Mutating a minibinder against a bacterial transporter

The target, a transporter from Pseudomonadota or possibly one domain of it: MRFRSLVGMGILSSWAVVTVAHAAPRFTLGNVPSYYQGTFGTGSHINIFYDATYFQFRNRDLRLKLMVPYISVSGLPQGARLTGGGIVHRPGTTQTQNSASGLGDIWLSAHYTVYQRTGLLPAVVPYAKVKLGTASATNGLGTGRNDYEIGVGLDETIGTRIFPFAHLGYRFVGNPAGGNLHNIWTYDMGSSFVATPRNILTAMFSGSESEQPGYAGPADIVFAWNYNVTRAGSGIQLYADKGLSNGSANYGVGLGAQIVF

The starting binder, 81 residues long: MSLINLGAATLAELDEYFGRKVDRLTSLFPDTSWKLKELRKEGKSPTPDDVFSDDDDENSPEVRFLKFFVFYNFFYSHFIL

A model of the two together, with the target as the first chain:
């Protein structure tokens, strides 16, 4: 038997409606422009802008997010080539453009938080993500294929101020025709520190395997400052990123804002 | 199909990696959920003052700036398309 809440039915129904409304899902609209610079094991400096717009649904346990990015790269070396077993090589063709830009790959994600009855045990956060192959494969911005990722996170609370976390995922990588990309492990771990109710500081290590066999995957140290403007979580974020592998940009910075309503 | 090669990485790989990282970063925006998780573990109910001393104000200059920032950058992304 399903319970159906009918808004505005009687006094008890009005109280239940108000209770449901206070527990009602929250929606977030946000945007995080980011700038990265890196050499990726070459002598040239490559500039990357990554501007993600996201929409999130959240209730007590469930988080759903849609992320729509724009990506722009400049400073490309002349003669840049396609690589990898699944990537099309065009004999006698070299990349002559200094830059490329467009819609990046759209992401859909779902996280579900399972709280433990013992307050000393971390919450378990199973998750699933879909990467849609929306970045232009013709322009070399993406593979044109979908990826699927599943994983689990552990989120802990120590007192009122320290929130350590660790997440591990496995991504099933969509191969383009003739591709030789392989599935990858993905990870991040770190902690947030609540300095004040409005000021949250985070340090984390983030990375993955490379989808290209034989290459080092990205690995970064990230520092973030979040400032709460509202109780609901509207605010800003500033982050700095330091790459630790040839698969990462050397450094990056980002400035985000979000509105919760 | 052609992928832009950046040396030890392709642009497609970085697009995917940035997407995952930003998804994690945008989950770091604090809200009352961290305080609520702590109170829930302790069996307490939150009050409005557990997180902030002020009520939310949709018309505050700060909230208006956040709305402008988000809208402008979203428009910029689509303007290039």
């Amino acid at each position: 038997m399903r319970f159906r809440s009918l808004v505005g039915m009687g006094i008890l129904s009005s109280w239940a409606v108000v209770t449901v409304a206070h527990a009602a899902p929250r929606f977030t609209l946000g945007n995080v422009p980011s700038y990265y610079q890196g050499t990726f094991g070459t002598g040239s400096h490559i500039n990357i802008f990554y501007d993600a717009t996201y929409f999130q649904f959240r209730n007590r346990d469930l988080r759903l997010k849609l992320m729509v990015p724009y990506i722009s790269v400049s400073g490309l070396p002349q003669g840049a080539r396609l690589t990898g077993g699944g990537i099309v090589h065009r004999p006698g063709t070299t990349q002559t453009q200094n830059s490329a830009s467009g819609l990046g790959d759209i992401w859909l994600s779902a996280h579900y938080t399972v709280y433990q009855r013992t307050g000393l045990l971390p919450a378990v956060v199973p998750y699933a993500k879909v990467k849609l192959g929306t970045a232009s494969a013709t322009n070399g911005l993406g593979t044109g294929r979908n990826d699927y990722e599943i994983g689990v996170g552990l989120d802990e609370t120590i007192g009122t101020r320290i929130f350590p976390f660790a997440h591990l995922g496995y991504r099933f990588v969509g191969n383009p025709a003739g591709g030789n990309l392989h599935n990858i492990w993905t990870y991040d771990m770190g902690s947030s520190f609540v300095a004040t109710p409005r000021n949250i500081l985070t340090a984390m290590f983030s990375g993955s395997e490379s989808e290209q066999p034989g290459y080092a995957g990205p690995a970064d140290i990230v520092f973030a400052w979040n400032y709460n403007v509202t109780r609901a979580g509207s605010g800003i974020q500033l982050y700095a990123d330091k790459g630790l592998s040839n698969g990462s940009a050397n450094y990056g910075v980002g400035l985000g804002a979000q509105i919760v309503f | 199909m052609s992928l832009i090669n950046l040396g030890a990485a392709t642009l497609a790989e970085l697009d995917e990696y940035f997407g995952r990282k930003v998804d994690r970063l945008t989950s770091l925006f604090p809200d009352t959920s961290w305080k609520l998780k702590e109170l829930r573990k302790e069996g307490k109910s939150p009050t409005p003052d557990d997180v902030f001393s002020d009520d939310d104000d949709e018309n505050s200059p700060e909230v208006r700036f956040l709305k402008f920032f988000v809208f402008y950058n979203f428009f910029y992304s689509h303007f290039i398309l």

The site consists largely of target beta strands and their connecting loops. The binder meets it with an N-terminal loop, two helices and the long loop between them. All structures and binding outcomes here are computed predictions, not measurements. Each trial mutates the baseline, meaning the best design so far, which is initially the starting binder.

Trial 1 is K37G/N73H, and its predicted outcome against the baseline is a wash. Binder position 37, in the first helix, has no steady target contact before or after. In the second helix, H73 keeps the asparagine's hydrogen bond to target N31 and adds some packing there. Either side chain can apparently serve as the polar partner. The baseline stands.

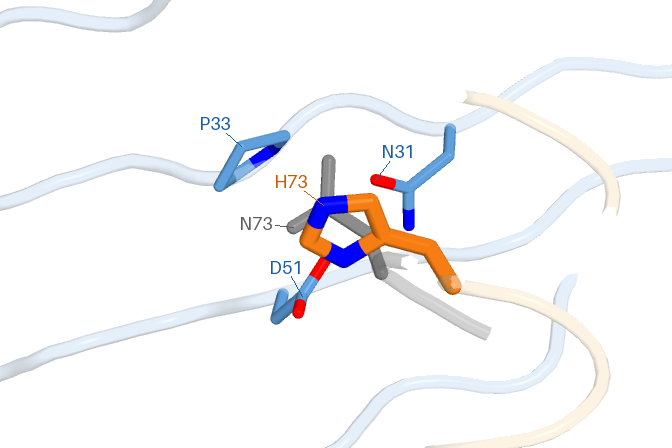
N73H near target N31, P33 and D51, with the old side chain gray, the new one orange and target residues blue. In every panel, a dashed line is a polar contact in that particular model; only those that persist from model to model count as bonds in the text.

In trial 2, Y17F/L81V seems to leave predicted affinity intact. Removing the hydroxyl from binder Y17, in the first helix, costs hydrogen bonds to target D220 and the S206 backbone, but the ring still packs against G207, P218 and D220. Those bonds therefore look dispensable. The binder's terminal V81 only grazes target Y70. Neither mutation is kept.

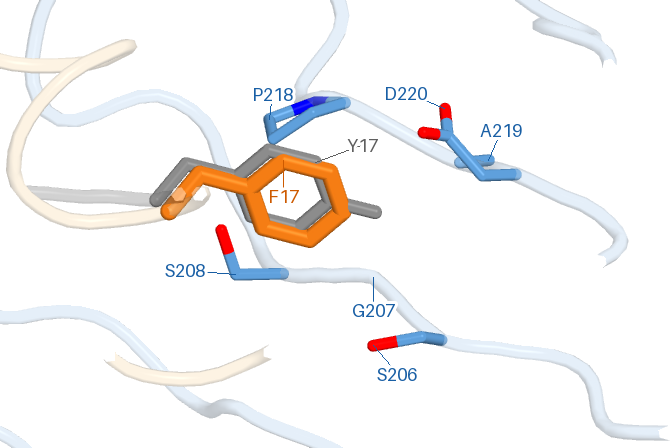
Y17F beside target S206, G207, P218 and D220.

Trial 3, T47F, gives a better binder in the prediction. Binder T47, in the long loop, has no steady partner, whereas phenylalanine reaches target R161, V194, T196 and P197. A large ring can cover valine, proline and the aliphatic stem of arginine, and burying that surface probably explains the gain. T47F enters the baseline.

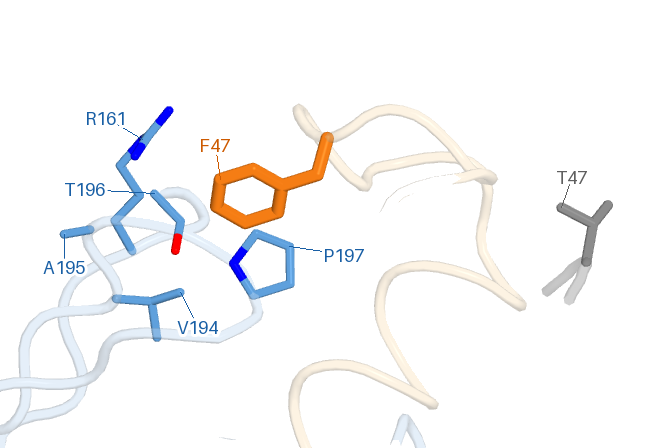
T47F with target R161, V194, T196 and P197, the old binder overlaid on the new pose.

With L36P/F47E in place in trial 4, the binder is predicted to underperform the baseline. Binder L36 loses its packing on target V194, and E47 retains none of the ring's contacts. Glutamate is poorly suited to covering nonpolar surface, and proline may also distort the first helix, so either could be responsible. Both are dropped.

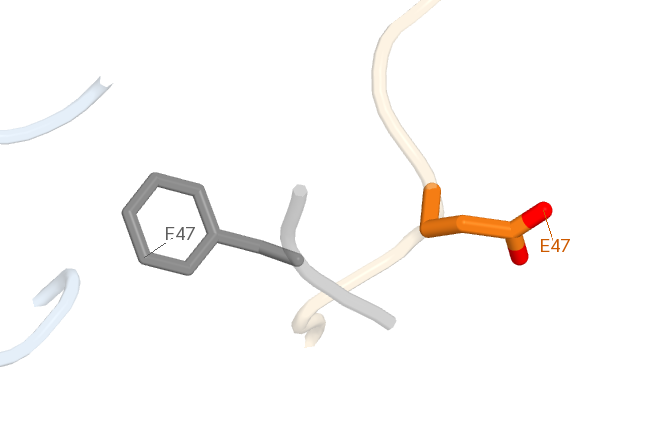
F47E, the old binder overlaid on the new pose, with no target residue near enough to draw.

In trial 5, the expected outcome of M1F/I4L/L36Q/F47H is a loss of binding. The binder's N-terminal substitutions give up only glancing contacts. Q36 no longer touches target V194, and the smaller, more polar ring of H47 reaches only target R161. Uncovering the same patch again is a plausible cause, although no mutation is isolated. The baseline is unchanged.

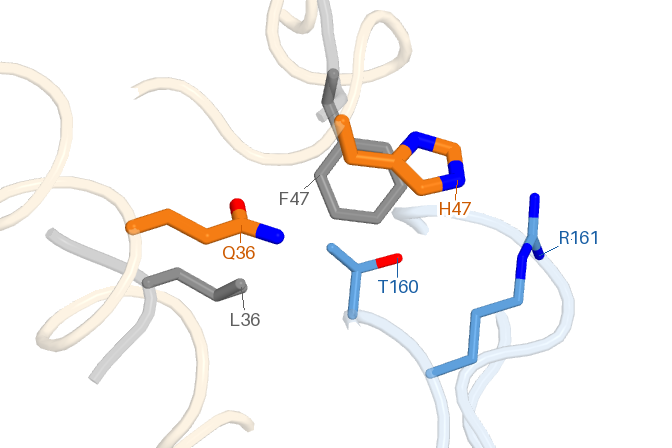
F47H and L36Q with target T160 and R161, the old binder overlaid on the new pose.

For N5M, trial 6, the computed result is a tie with the baseline. In the binder's N-terminal loop, a hydrogen bond to target T83 gives way to methionine packing against target L82 and Y215. The exchange appears roughly even, and N5 stays.

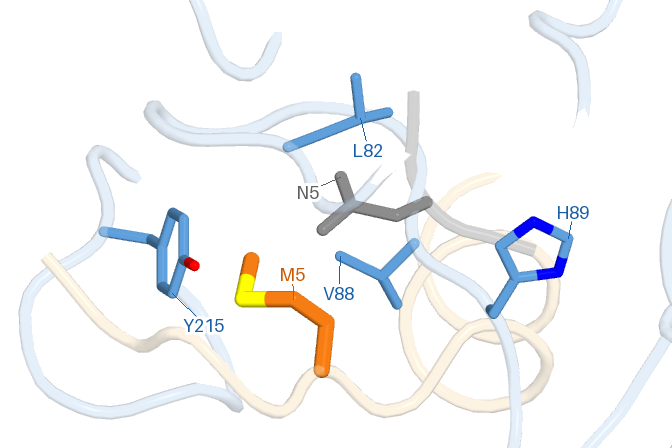
N5M near target L82 and Y215, the old binder overlaid on the new pose.

In trial 7, I4L/E16H/V22K/F47Y seems to diminish predicted affinity. In the first helix, binder E16 forms salt bridges with target K131 and R171; histidine replaces them with hydrogen bonds to R171 and S208. Binder K22 gains hydrogen bonds but puts a charge where valine packs against target Y50 and M67. Binder Y47 keeps most of the ring's packing and adds hydrogen bonds, while L4 has no steady partner. The lost salt bridges or the cost of burying lysine may outweigh the new bonds. The set is discarded.

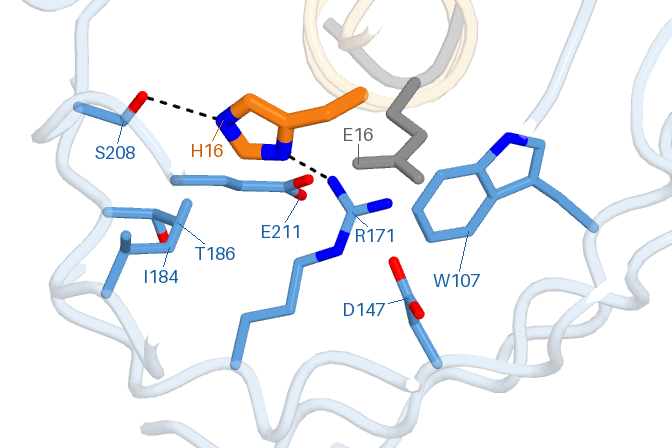
E16H among target D147, R171, I184, S208 and E211.

Trial 8, F18L/W34F, yields a binder predicted to be stronger. Both first-helix side chains shrink yet keep their partners: target Y36, I48 and Y50 for L18, and target R58, N59 and R60 for F34. The binder's N-terminal loop also picks up contacts. Smaller groups may fit more comfortably, but the contacts do not clearly explain the gain or assign it to either mutation. Both join the baseline.

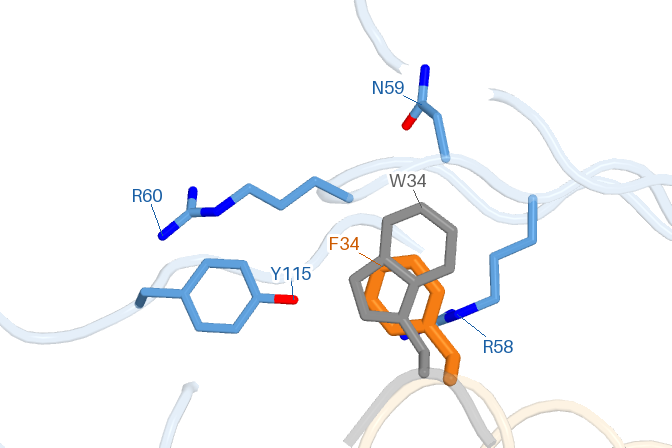
W34F beside target R58, N59 and R60.

Carrying L18Y/D31Q/D55W/K67V in trial 9, the binder is expected to fall short of the baseline. Binder Y18 and V67 keep their predecessors' partners. Q31, in the first helix, gives up salt bridges to target R58 and R63. W55, in the long loop, packs broadly around target P197 and T230 but forfeits the salt bridge to R231. This suggests that those arginines favor acidic partners, though the four changes cannot be separated. None is retained.

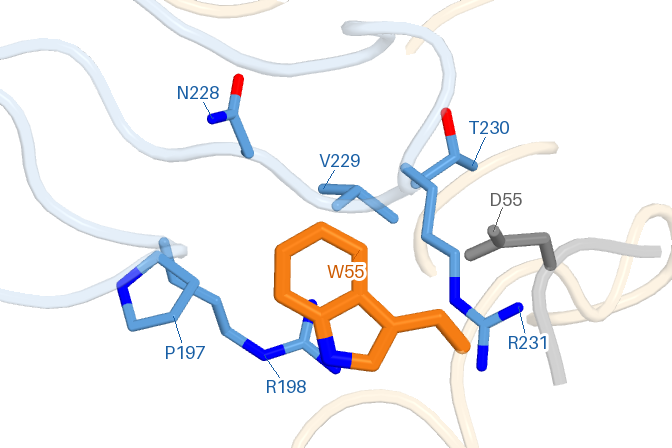
D55W near target P197, R198, T230 and R231, the old binder overlaid on the new pose.

The modelled outcome of trial 10, I4K/S27R/E62Q/F71D, is weaker binding. Binder S27, in the first helix, hydrogen-bonds to target K65; arginine bonds to H111 instead and brings positive charge close to target R63 and K129. In the second helix, D71 loses the phenylalanine's packing on target L29, while Q62 stays against V229. Binder K4 shifts to target Y215. Repulsion and lost nonpolar contact are both plausible causes, and the baseline holds.

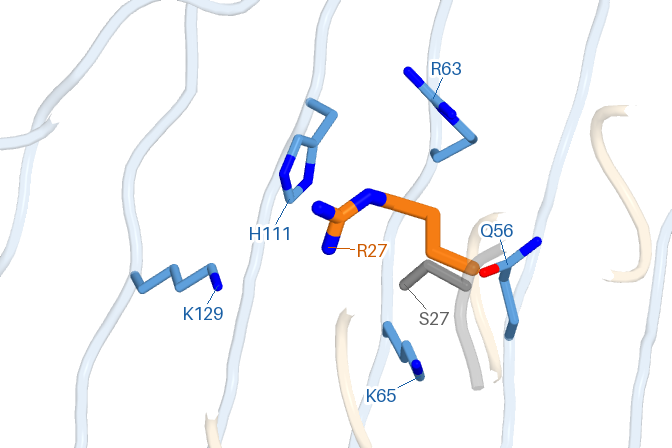
S27R among target R63, K65, H111 and K129.

Trial 11 is S2N, and the predicted comparison with the baseline is a wash. Neither side chain at this N-terminal binder position touches the target steadily, which is consistent with so little effect. The baseline keeps serine.

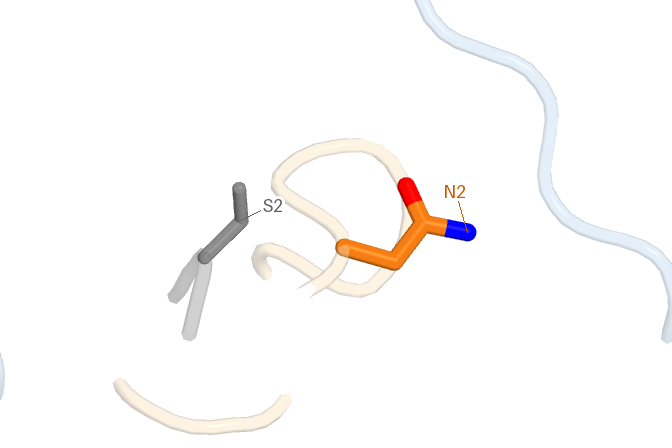
S2N, the old binder overlaid on the new pose, with no target residue close enough to show.

In trial 12, S2N/A9I/Y17E/P30V appears to enhance predicted affinity. Binder I9, just before the first helix, turns a marginal touch into packing on target F40. Binder V30 does likewise at target T28 and Q56, and removing proline may ease the helix. Binder E17 loses the tyrosine's hydrogen bonds, packs only on target P218 and sits near the like-charged D220, so its contacts suggest no benefit. N2 merely brushes target T83, and S2N alone is neutral. The added nonpolar packing is a reasonable but unproven explanation. All four mutations pass into the baseline.

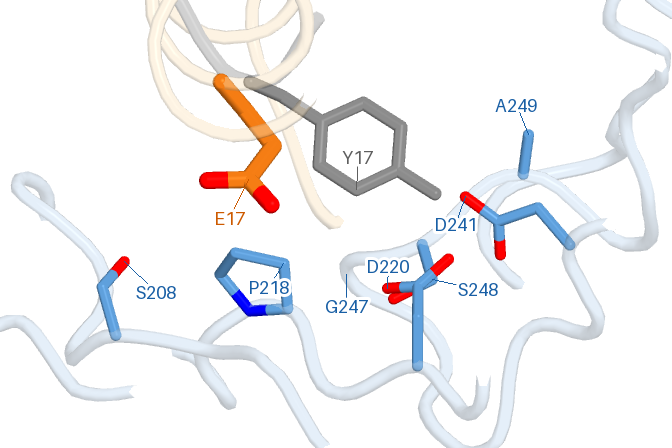
Y17E near target P218, D220, S248 and A249.

Trial 13, I9V/E17Y/F34L/L66I, gives a worse binder by prediction. Binder Y17 recovers hydrogen bonds to target D220 and the A249 backbone, V9 still meets target F40, and I66 in the second helix reaches further along the strand at target A257 to I259. Binder L34, however, keeps only target R58, losing R26, N59 and R60. An aromatic face may suit this arginine-rich spot better, although that change is not isolated. The set is not adopted.

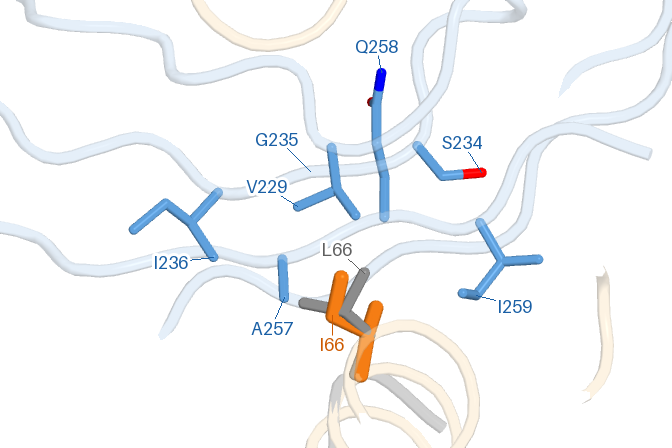
L66I with target V229, G235, A257, Q258 and I259.

With E17L/V30W/T32F/D56N in trial 14, the binder trails the baseline in predicted binding. Binder L17 still touches target P218 and removes the charge near D220. But W30 has no steady contact, perhaps being too bulky for the valine's place at target T28 and Q56. Binder F32 moves from target I200 to V194 and P197, and N56 loses target T230. The lost packing may account for the decline, and the baseline stays.

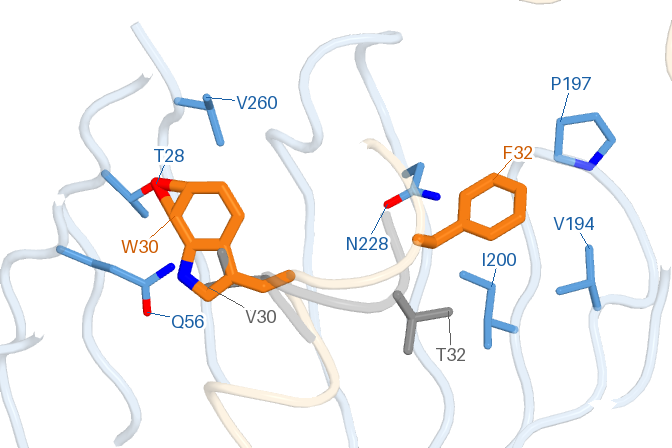
V30W and T32F with target T28, Q56, V194, P197 and I200.

In trial 15, the computed outcome of R20K/K67L is no real change in binding. In the first helix, binder K20 preserves the arginine's hydrogen bonds to target S206 and the Y187 backbone, trading some packing for a backbone bond to G207. Binder L67 rests on target I259 as lysine does, suggesting that this contact needs no charge. Neither is carried forward.

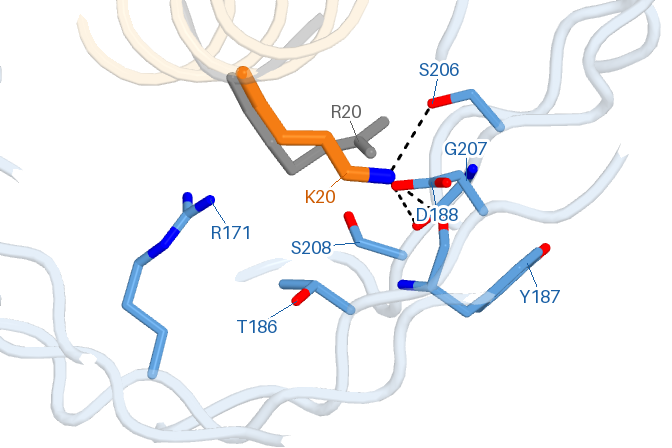
R20K beside target Y187, S206 and G207.

For R20K alone, trial 16, the predicted outcome is again level with the baseline. Lysine makes the same hydrogen bonds to the target as in trial 15, so either long basic side chain seems adequate. By inference, K67L has little effect too. R20 remains.

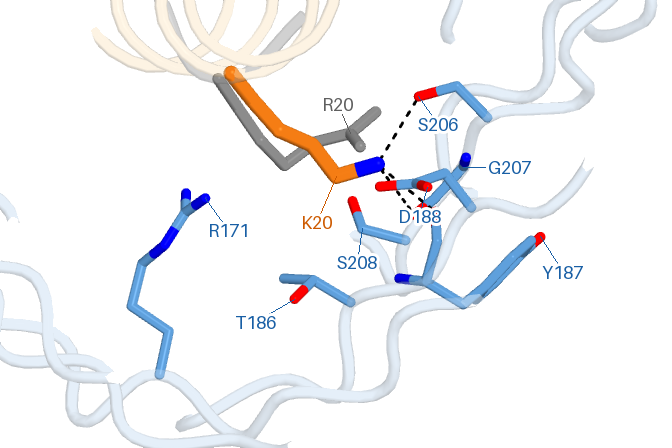
R20K with target R171, T186, Y187, S206 and G207.

The best design carries S2N/A9I/Y17E/F18L/P30V/W34F/T47F. It is predicted to bind far better than the starting binder, with a confidently modelled interface.

Its sequence is: MNLINLGAITLAELDEELGRKVDRLTSLFVDTSFKLKELRKEGKSPFPDDVFSDDDDENSPEVRFLKFFVFYNFFYSHFIL

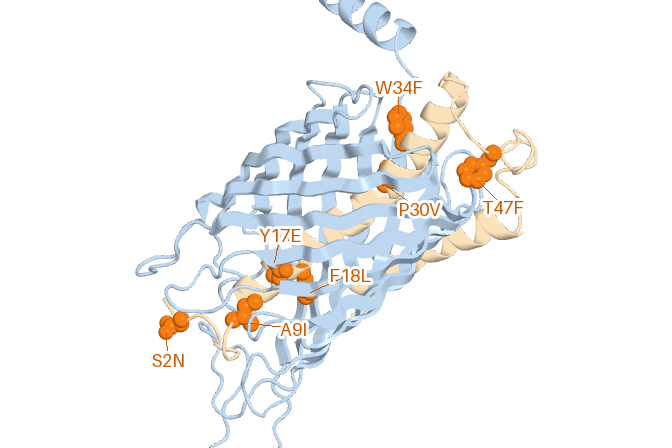
The final complex, with the target pale blue, the binder pale orange and the mutated side chains as orange spheres.

The predictions favor a binder that covers this target's nonpolar patches with side chains of suitable size. The clearest case is phenylalanine at binder position 47, against target V194 and P197, with L36 alongside. Evidence from grouped mutations also supports isoleucine at binder position 9, leucine at 18, valine at 30 and phenylalanine at 34. Binder F29, L66, F69 and V70 supply further packing in the model, although their individual contributions are untested.

The predictions also favor keeping acids opposite the target's basic residues: binder E16 at K131 and R171, D31 at R58 and R63, and D55 at R231. Binder D23 pairs similarly with target K65 and K129, and binder K21 and R24 with target aspartates, but these are never varied. Binder positions 2, 5, 20, 67 and 73 tolerate some substitution. Features to avoid, each seen only among other mutations, are polar or charged replacements at binder positions 22, 36, 47 and 71, arginine at 27 and tryptophan at 30. Extra hydrogen bonds alone are an unreliable guide to better predicted binding.